# Shaping a nanobody against an XRE family regulator

The target is an XRE family transcriptional regulator from Eubacteriales.

Target sequence: MKAKYIGERITELRLKMEVSEYQMSYDLGHNKNYIRAITSGRSLPSVTGLFDIIDYFGLTPSEFFDTDYWNDMSEDL

Starting nanobody, numbered sequentially along the chain rather than by an antibody scheme: QVQLVESGGGLVQAGGSLRLSCAASGSIISDLVTGWYRQAPGKQRELVAAIFRSGRINYADSVKGRFTLSRDNAKNTVYLQMNSLKPEDTAVYYCNVNRLYFYWGQGTQVTVSS

Structure prediction before any mutation:
Amino acid sequence: MKAKYIGERITELRLKMEVSEYQMSYDLGHNKNYIRAITSGRSLPSVTGLFDIIDYFGLTPSEFFDTDYWNDMSEDL
Amino acid sequence: QVQLVESGGGLVQAGGSLRLSCAASGSIISDLVTGWYRQAPGKQRELVAAIFRSGRINYADSVKGRFTLSRDNAKNTVYLQMNSLKPEDTAVYYCNVNRLYFYWGQGTQVTVSS
Repeated sequence: MKAKYIGERITELRLKMEVSEYQMSYDLGHNKNYIRAITSGRSLPSVTGLFDIIDYFGLTPSEFFDTDYWNDMSEDL
Repeated sequence: QVQLVESGGGLVQAGGSLRLSCAASGSIISDLVTGWYRQAPGKQRELVAAIFRSGRINYADSVKGRFTLSRDNAKNTVYLQMNSLKPEDTAVYYCNVNRLYFYWGQGTQVTVSS
């Protein structure tokens, strides 16, 4: 499911950046559970929230989605 | 390579004001989340304010209404206007940008005497 990608990609990038879900939530201006709710699959960010998360990593939207996992989702053709 | 140079720190009495500047090179700051963190002796580095690509600004609760973050894209510079300063604002202030890492300047000392 495409929503699962968002949570998993955030976790991957967050671990590379060595920032906790707790810290990242506060850095984005949200409550402490914001990132955990997204990465656990319990919620999705708003469109604006997703772009802020992508910006937080210093990526473009294309860089966020340009992964083998995302690109291989087209195999469902 | 990103380089960040902070300036504008100093000693000020409680109730006073300071304006910090952070000039960036090697990156265009309007493309990045940019802001300020601070670290007081014996404490962890904490967010003060950050501006996102959209122009949205996130302030720590402890500084809301007293500090104003702004960005001058033509000068590739961010500013932190600090008003109504308190002794508890005493810290080293670090400019920051994010690009898969937290990038930091060398810091500028702000000391607020009572």

All structures and binding effects here are computed predictions, not measurements.

## The CDR loops along the target's helices

Problem: Is the interaction with the target likely to be reinforced by the binder substitution R53Y?

Solution: No, it is likely undermined, so the starting design remains the reference, the best design so far. In CDR2, R53 rests against target D55, whereas tyrosine hardly reaches it. A flexible, positive side chain may settle beside this aspartate more easily than a bulky ring.

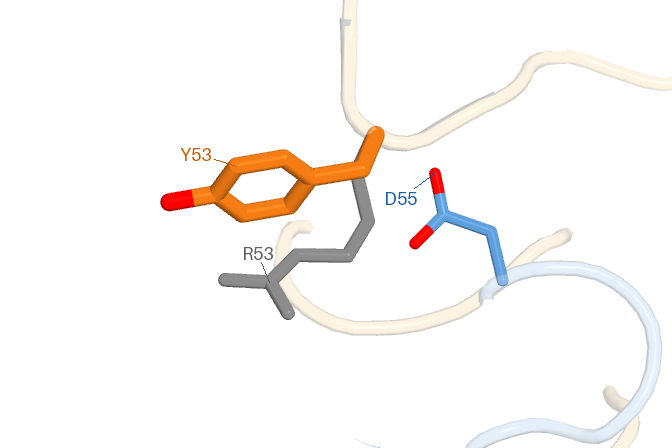
R53Y beside target D55, with the old side chain in gray, the new one in orange and the target in blue. Each close-up shows one of several predicted models, with close polar atoms joined by dashes; a bond that most other predictions lack is treated as absent in the text.

Problem: Should I be worried or hopeful about L32N/R99Y?

Solution: Worried, as binding is predicted to worsen, and the reference stays. Before and after, binder position 32 in CDR1 only grazes target G58, and position 99 in CDR3 skims target F57 and G58. These marginal contacts do not explain the loss.

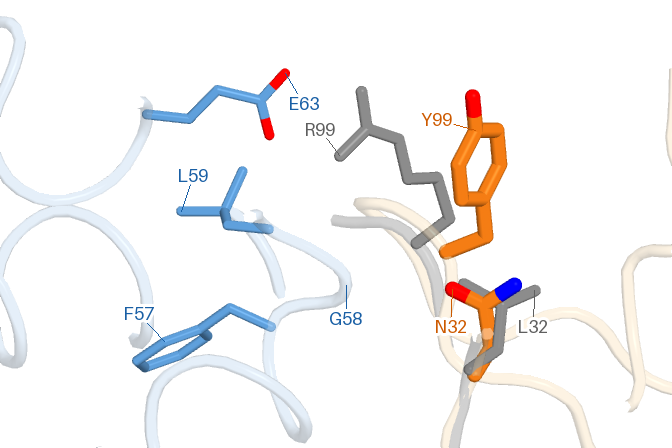
L32N/R99Y with target F57, G58, L59 and E63.

Problem: Estimate whether F52S/N58S improves, impairs or maintains binding.

Solution: It likely impairs binding severely and is dropped. In the reference's CDR2, F52 lies against target L28 and D52, while N58 hydrogen-bonds to the backbone of target Y26 and D27 and leans on G29. The candidate cannot be placed on the target with confidence. Serines may be too small to fill these sites, though their separate effects are unknown.

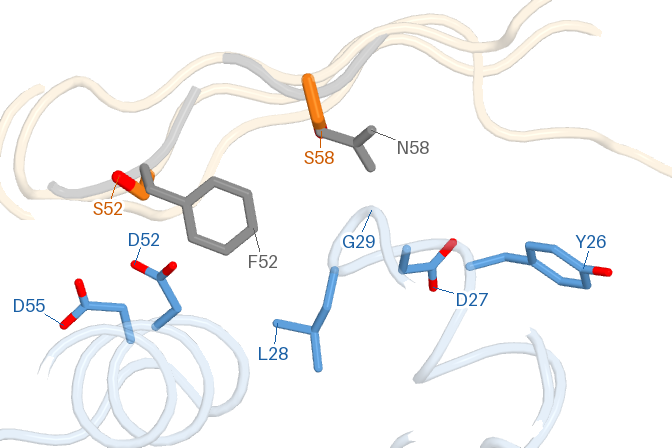
F52S/N58S laid onto the reference's pose, with target Y26 to G29, D52 and D55.

Problem: Is it correct to say that the Y101F candidate outperforms the reference in binding?

Solution: No, predicted performance is on par, and the reference is unchanged. Either ring at this CDR3 position only brushes target M17, so the tyrosine's hydroxyl appears to add little.

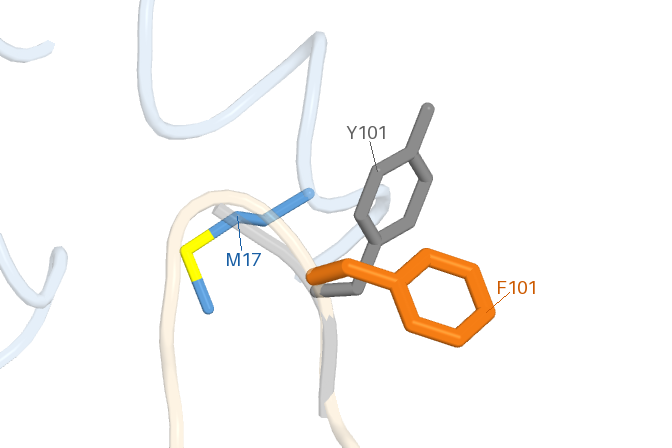
Y101F next to target M17.

Problem: Is N58K likely to reinforce the interaction?

Solution: No, it likely undermines it badly, so N58 stays. Lysine exchanges the hydrogen bonds to the backbone of target Y26 and D27 for bonds to target H30 and the L28 backbone. Meanwhile, binder R56 loses its own bond to that L28 backbone. The longer side chain may be displacing a neighbor, which would make its new bonds a poor trade.

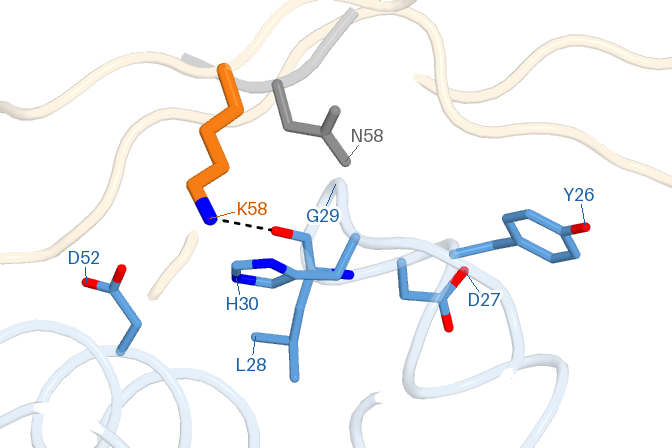
N58K with target Y26 to H30 and D52.

Problem: Should R99I/Y101G worry me or encourage me?

Solution: It should worry you, since predicted binding weakens, and the pair is set aside. Both CDR3 positions remain at the fringe of the interface, but binder N98 loses its packing against target M17, and binder F102 its contact with target V19. Glycine may loosen the loop, although the isoleucine could also be responsible.

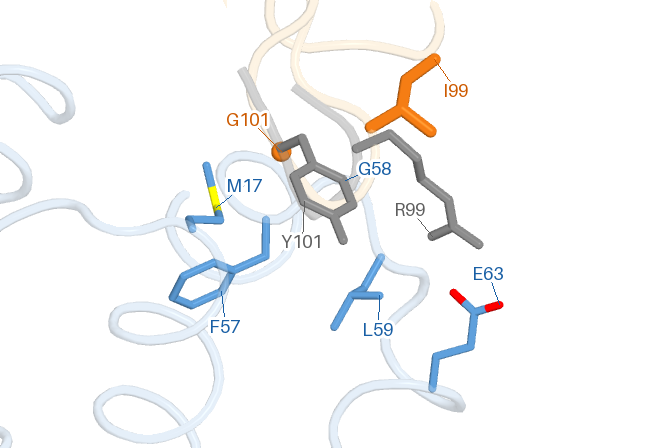
R99I/Y101G with target M17, F57, G58, L59 and E63.

Problem: Estimate whether L100E/F102R improves, impairs or maintains binding.

Solution: It likely improves binding, and this candidate becomes the reference. In CDR3, E100 keeps leucine's main-chain hydrogen bond with target F57 and its contact with L59, and adds a salt bridge to target K16. Binder R102 gives up phenylalanine's contacts with target V19 and Y56, still lies along M17, and pairs with D27. Both side chains seem to offer a carbon stem for packing and a tip that complements a nearby charge. The gain belongs to the pair.

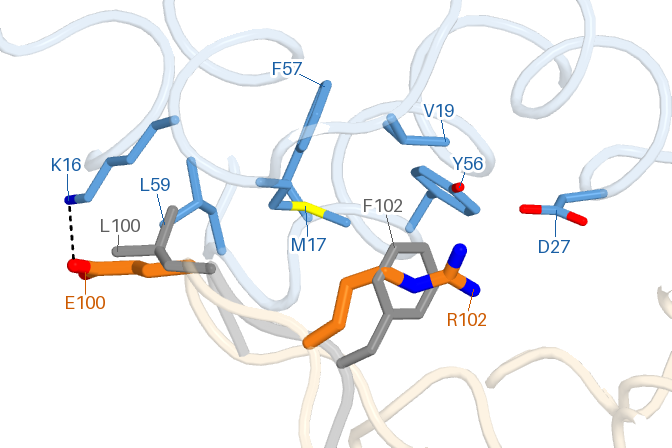
L100E/F102R among target K16, M17, V19, D27, Y56, F57 and L59.

Problem: Is it correct to say that N58S/R99L outperforms the reference?

Solution: No, it is predicted to underperform by a wide margin and is not kept. The nanobody sits differently on the target. Binder position 58 leaves target Y26, D27 and G29 to hydrogen-bond with E12, and position 99, formerly peripheral, settles against target L15, E18 and V19. A shortened CDR2 side chain and a new hydrophobic one in CDR3 may together encourage the move.

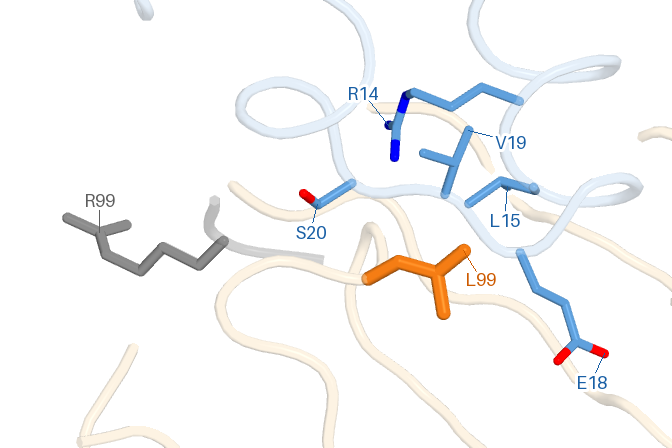
R99L with the old binder laid onto the new pose, near target R14, L15, E18, V19 and S20.

## Around target D27 and D55

Problem: Is the interaction likely to be reinforced by V33Y/Y101V?

Solution: Yes, it is likely reinforced, and both substitutions enter the reference. In CDR1, V33 sits against target D55 and Y56. Tyrosine keeps the Y56 contact and reaches the backbone of target D27 with a hydrogen bond that valine's side chain cannot make. In CDR3, V101 largely gives up the contact Y101 has with target K16. Binder Y33 is the more plausible source of the gain, but this candidate does not isolate it.

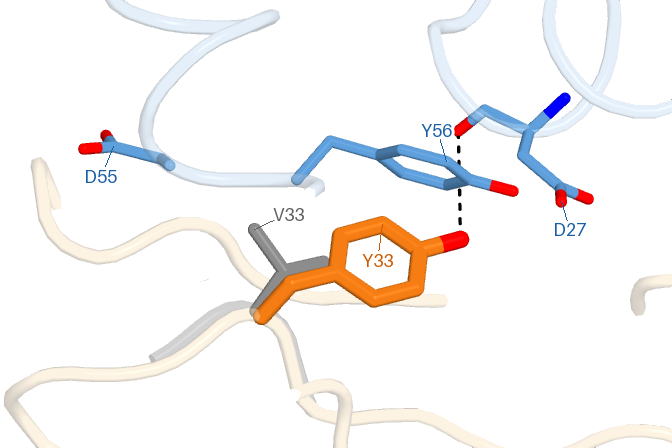
V33Y with target D27, D55 and Y56.

Problem: Should I be worried or hopeful about R102D?

Solution: Worried, because binding is predicted to worsen sharply, and R102 stays. The arginine lies against target M17 and forms a salt bridge with D27, whereas the aspartate candidate has no reliable bound arrangement. A short acidic side chain probably sacrifices the packing and repels target D27.

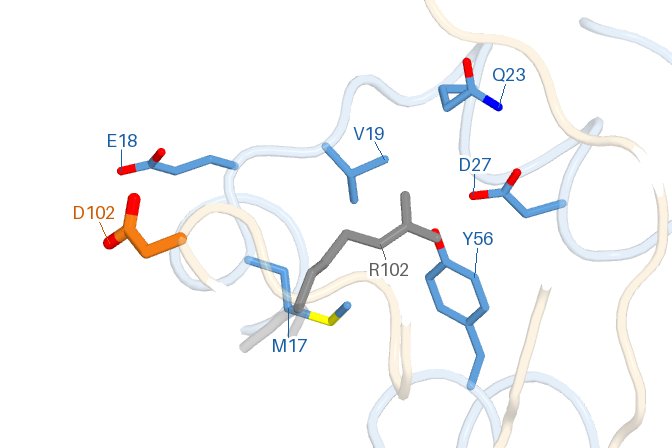
R102D laid onto the reference's pose, with target M17, E18, V19, Q23, D27 and Y56.

Problem: Estimate whether R53P improves, impairs or maintains binding.

Solution: It likely improves binding, and P53 joins the reference. Proline rests against target D55 as arginine does, so the contacts alone do not explain the gain, and a positive charge appears unnecessary here. Proline restricts the backbone and may hold CDR2 in a suitable shape.

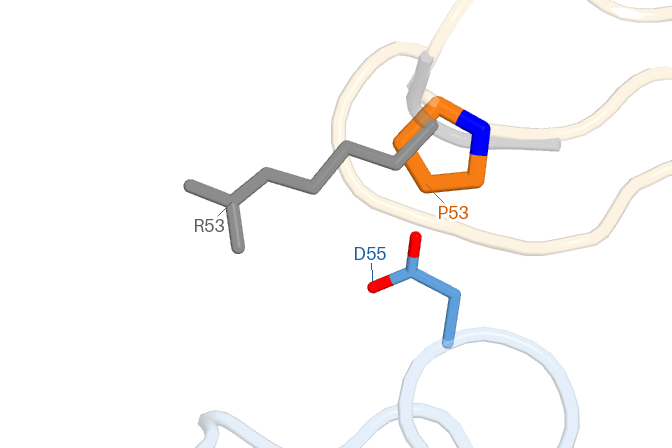
R53P beside target D55.

Problem: Is it correct to say that Y33G outperforms the reference?

Solution: No, it is expected to underperform greatly, so Y33 is retained. Glycine makes no lasting contact, losing the ring's packing against target D27 and Y56 and its bond to the D27 backbone. Elsewhere, binder L47 meets target Y26, and binder R99 gains a hydrogen bond to the target's G58 backbone and a salt bridge to E63. These additions apparently cannot replace the tyrosine.

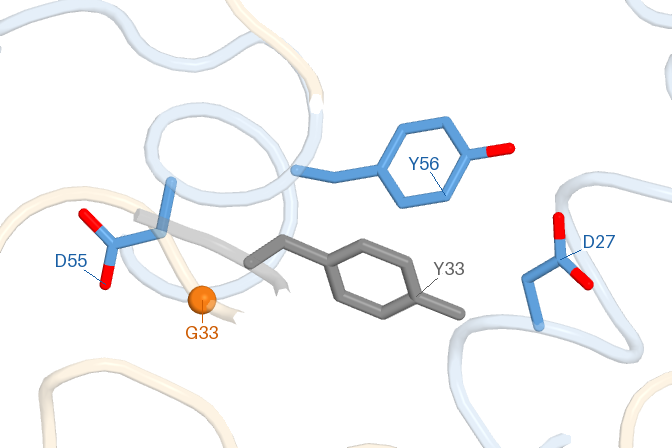
Y33G with target D27, D55 and Y56.

## The CDR2 side of the interface

Problem: Is P53Q/R56H likely to reinforce the interaction?

Solution: No, it likely undermines it, and the reference stands. Binder R56 links separate stretches of the target, hydrogen-bonding to the L28 backbone and forming a salt bridge with D52. Histidine, shorter and mostly neutral, only grazes target D52, while binder Q53 has little of proline's contact with target D55. Either loss could contribute.

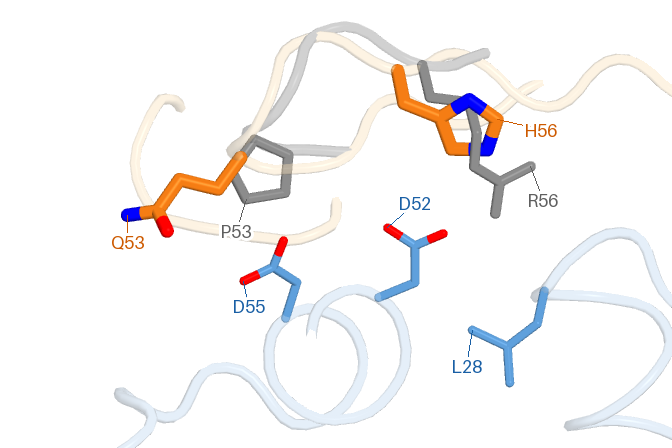
P53Q/R56H with target L28, D52 and D55.

Problem: Should P53Y/R56M worry me or encourage me?

Solution: It should worry you, as modelled binding declines, and neither substitution is kept. Methionine is long but lacks arginine's charge and hydrogen-bond donors, and merely brushes target L28 and D52. Binder Y53 again makes scant contact with target D55. Binder Y33 also loses its bond to the target's D27 backbone, suggesting that the disturbance spreads to CDR1.

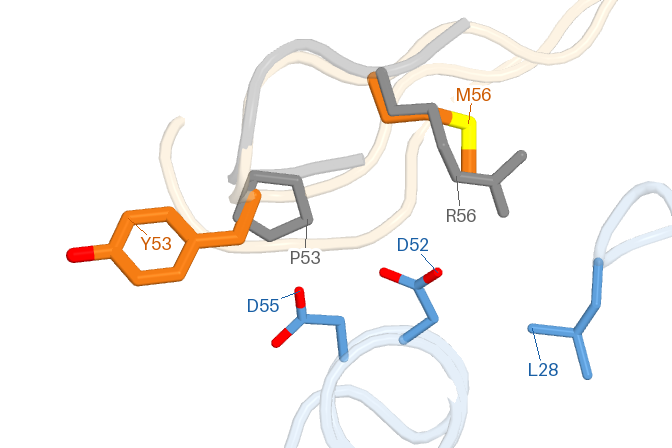
P53Y/R56M with target L28, D52 and D55.

Problem: Estimate whether N58V/V101F improves, impairs or maintains binding.

Solution: It likely maintains binding, which leaves the reference in place. Binder V58 stays against target G29 but cannot make asparagine's bonds to the Y26 and D27 backbone, while binder F101 gains contact with target K16. Either that contact offsets the loss, or a compact fit at binder position 58 matters more than the hydrogen bonds.

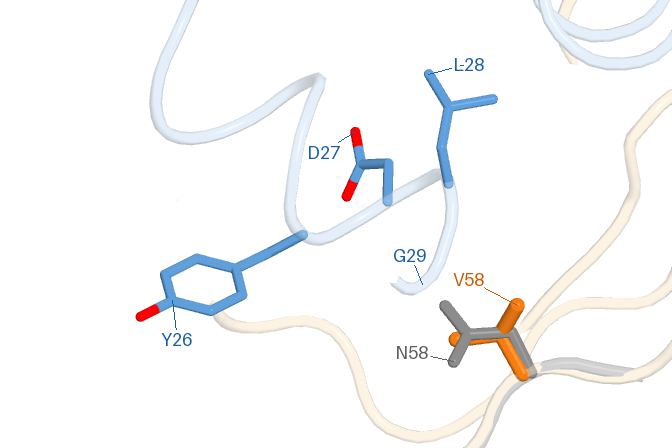
N58V beside target Y26, D27, L28 and G29.

Problem: Is it correct to say that N58W/E100D outperforms the reference?

Solution: No, it is predicted to fall far short and is discarded. In the reference, N58 fits against target Y26, D27 and G29, and E100 engages target K16, F57 and L59. The candidate's placement is too uncertain to assign contacts. Tryptophan may be too large to sit so near the target's backbone, and aspartate may be too short to reach its lysine.

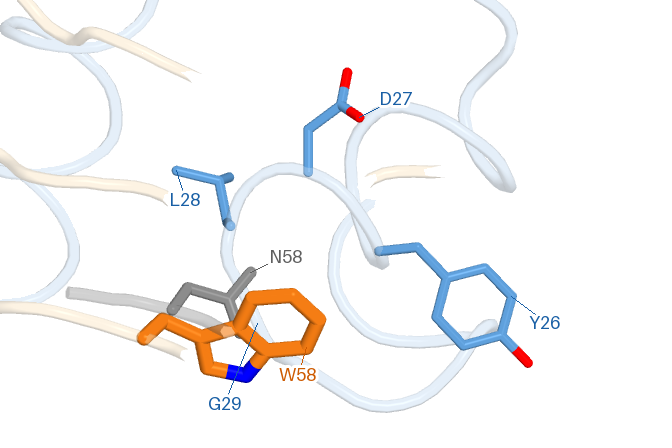
N58W beside target Y26, D27, L28 and G29.

## The CDR3 and CDR1 contacts

Problem: Is the interaction likely to be reinforced by N98Q/R99K?

Solution: No, it is likely left as is, and the reference holds. Binder Q98 preserves asparagine's contact with target M17 and its bond to the Y56 backbone, adding some packing against Y56. Binder K99, like arginine, only skirts target F57 and G58. Both substitutions conserve the side chain's chemistry, which probably explains the tolerance.

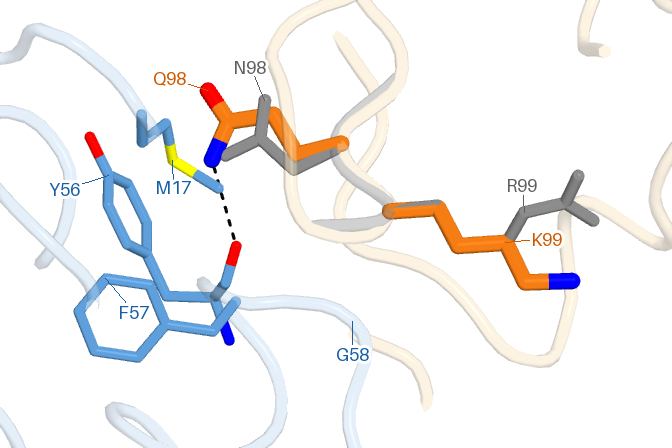
N98Q/R99K with target M17, Y56, F57 and G58.

Problem: Should I be worried or hopeful about Y33V/R102F?

Solution: Worried, since restoring these starting residues is predicted to weaken binding, and the reference stays. Binder V33 rests against target D55 in place of D27 and Y56. Binder F102 contacts target M17 and V19 but forms no salt bridge. Both positions lose their polar link to target D27, and nonpolar packing seems an inadequate replacement.

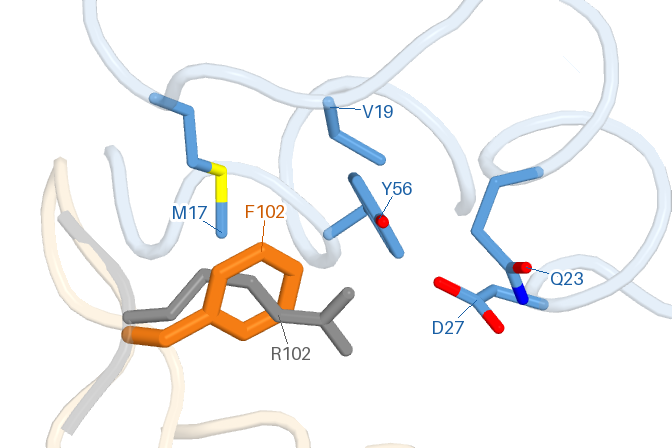
R102F with target M17, V19, Q23, D27 and Y56.

Problem: Estimate whether Y33I/E100K improves, impairs or maintains binding.

Solution: It likely impairs binding and is not adopted. Binder I33 lies against target D55 and Y56 without tyrosine's bond to the D27 backbone. Binder K100 keeps the contacts with target F57 and L59 but switches its salt bridge from K16 to E63. Binder R99 also pairs with target E63 and bonds to the G58 backbone. The new links apparently fail to cover the losses, though the charge reversal cannot be judged separately.

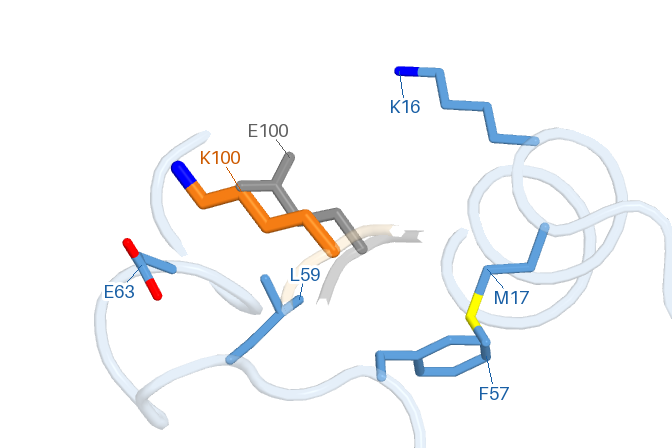
E100K with target K16, M17, F57, L59 and E63.

## The whole interface

The best design overall carries V33Y/R53P/L100E/Y101V/F102R. It is predicted to bind far better than the starting nanobody, and its interface is modelled with confidence.

Final sequence: QVQLVESGGGLVQAGGSLRLSCAASGSIISDLYTGWYRQAPGKQRELVAAIFPSGRINYADSVKGRFTLSRDNAKNTVYLQMNSLKPEDTAVYYCNVNREVRYWGQGTQVTVSS

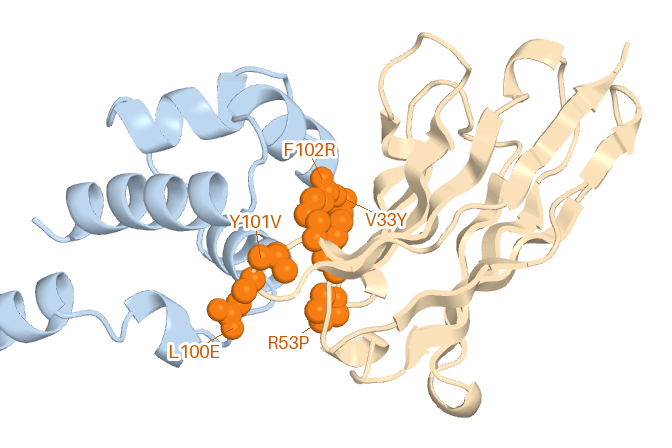
The final complex, with the target in pale blue, the binder in pale orange and the side chains that differ from the start as orange spheres.

The predictions favor a binder that surrounds target D27. Binder Y33 bonds to its backbone while resting against target Y56, framework Y37 hydrogen-bonds to it, and R102 supplies the opposite charge while lying along target M17. In CDR3, they favor that arginine together with glutamate at position 100, facing target K16. An amide at binder position 98, either asparagine or glutamine, serves the backbone of target Y56. Binder position 101 is more peripheral and appears to accept valine or an aromatic ring.

In CDR2, the favored arrangement has an aromatic F52 against target L28 and D52, a proline at position 53 against target D55, and a long, positive R56 bridging target D52 and the L28 backbone. Binder position 58 suits a compact residue near target G29, with asparagine retained and valine tolerated alongside V101F.

The predictions argue most directly against glycine at binder position 33, tyrosine at 53, lysine at 58 and aspartate at 102. Paired substitutions also cast doubt on serine at 52 or 58, tryptophan at 58, glycine at 101 and the loss of arginine at 56. Overall, they favor adding complementary contacts while preserving the network around target D27 and L28, since new bonds elsewhere often fail to make up for disturbing it.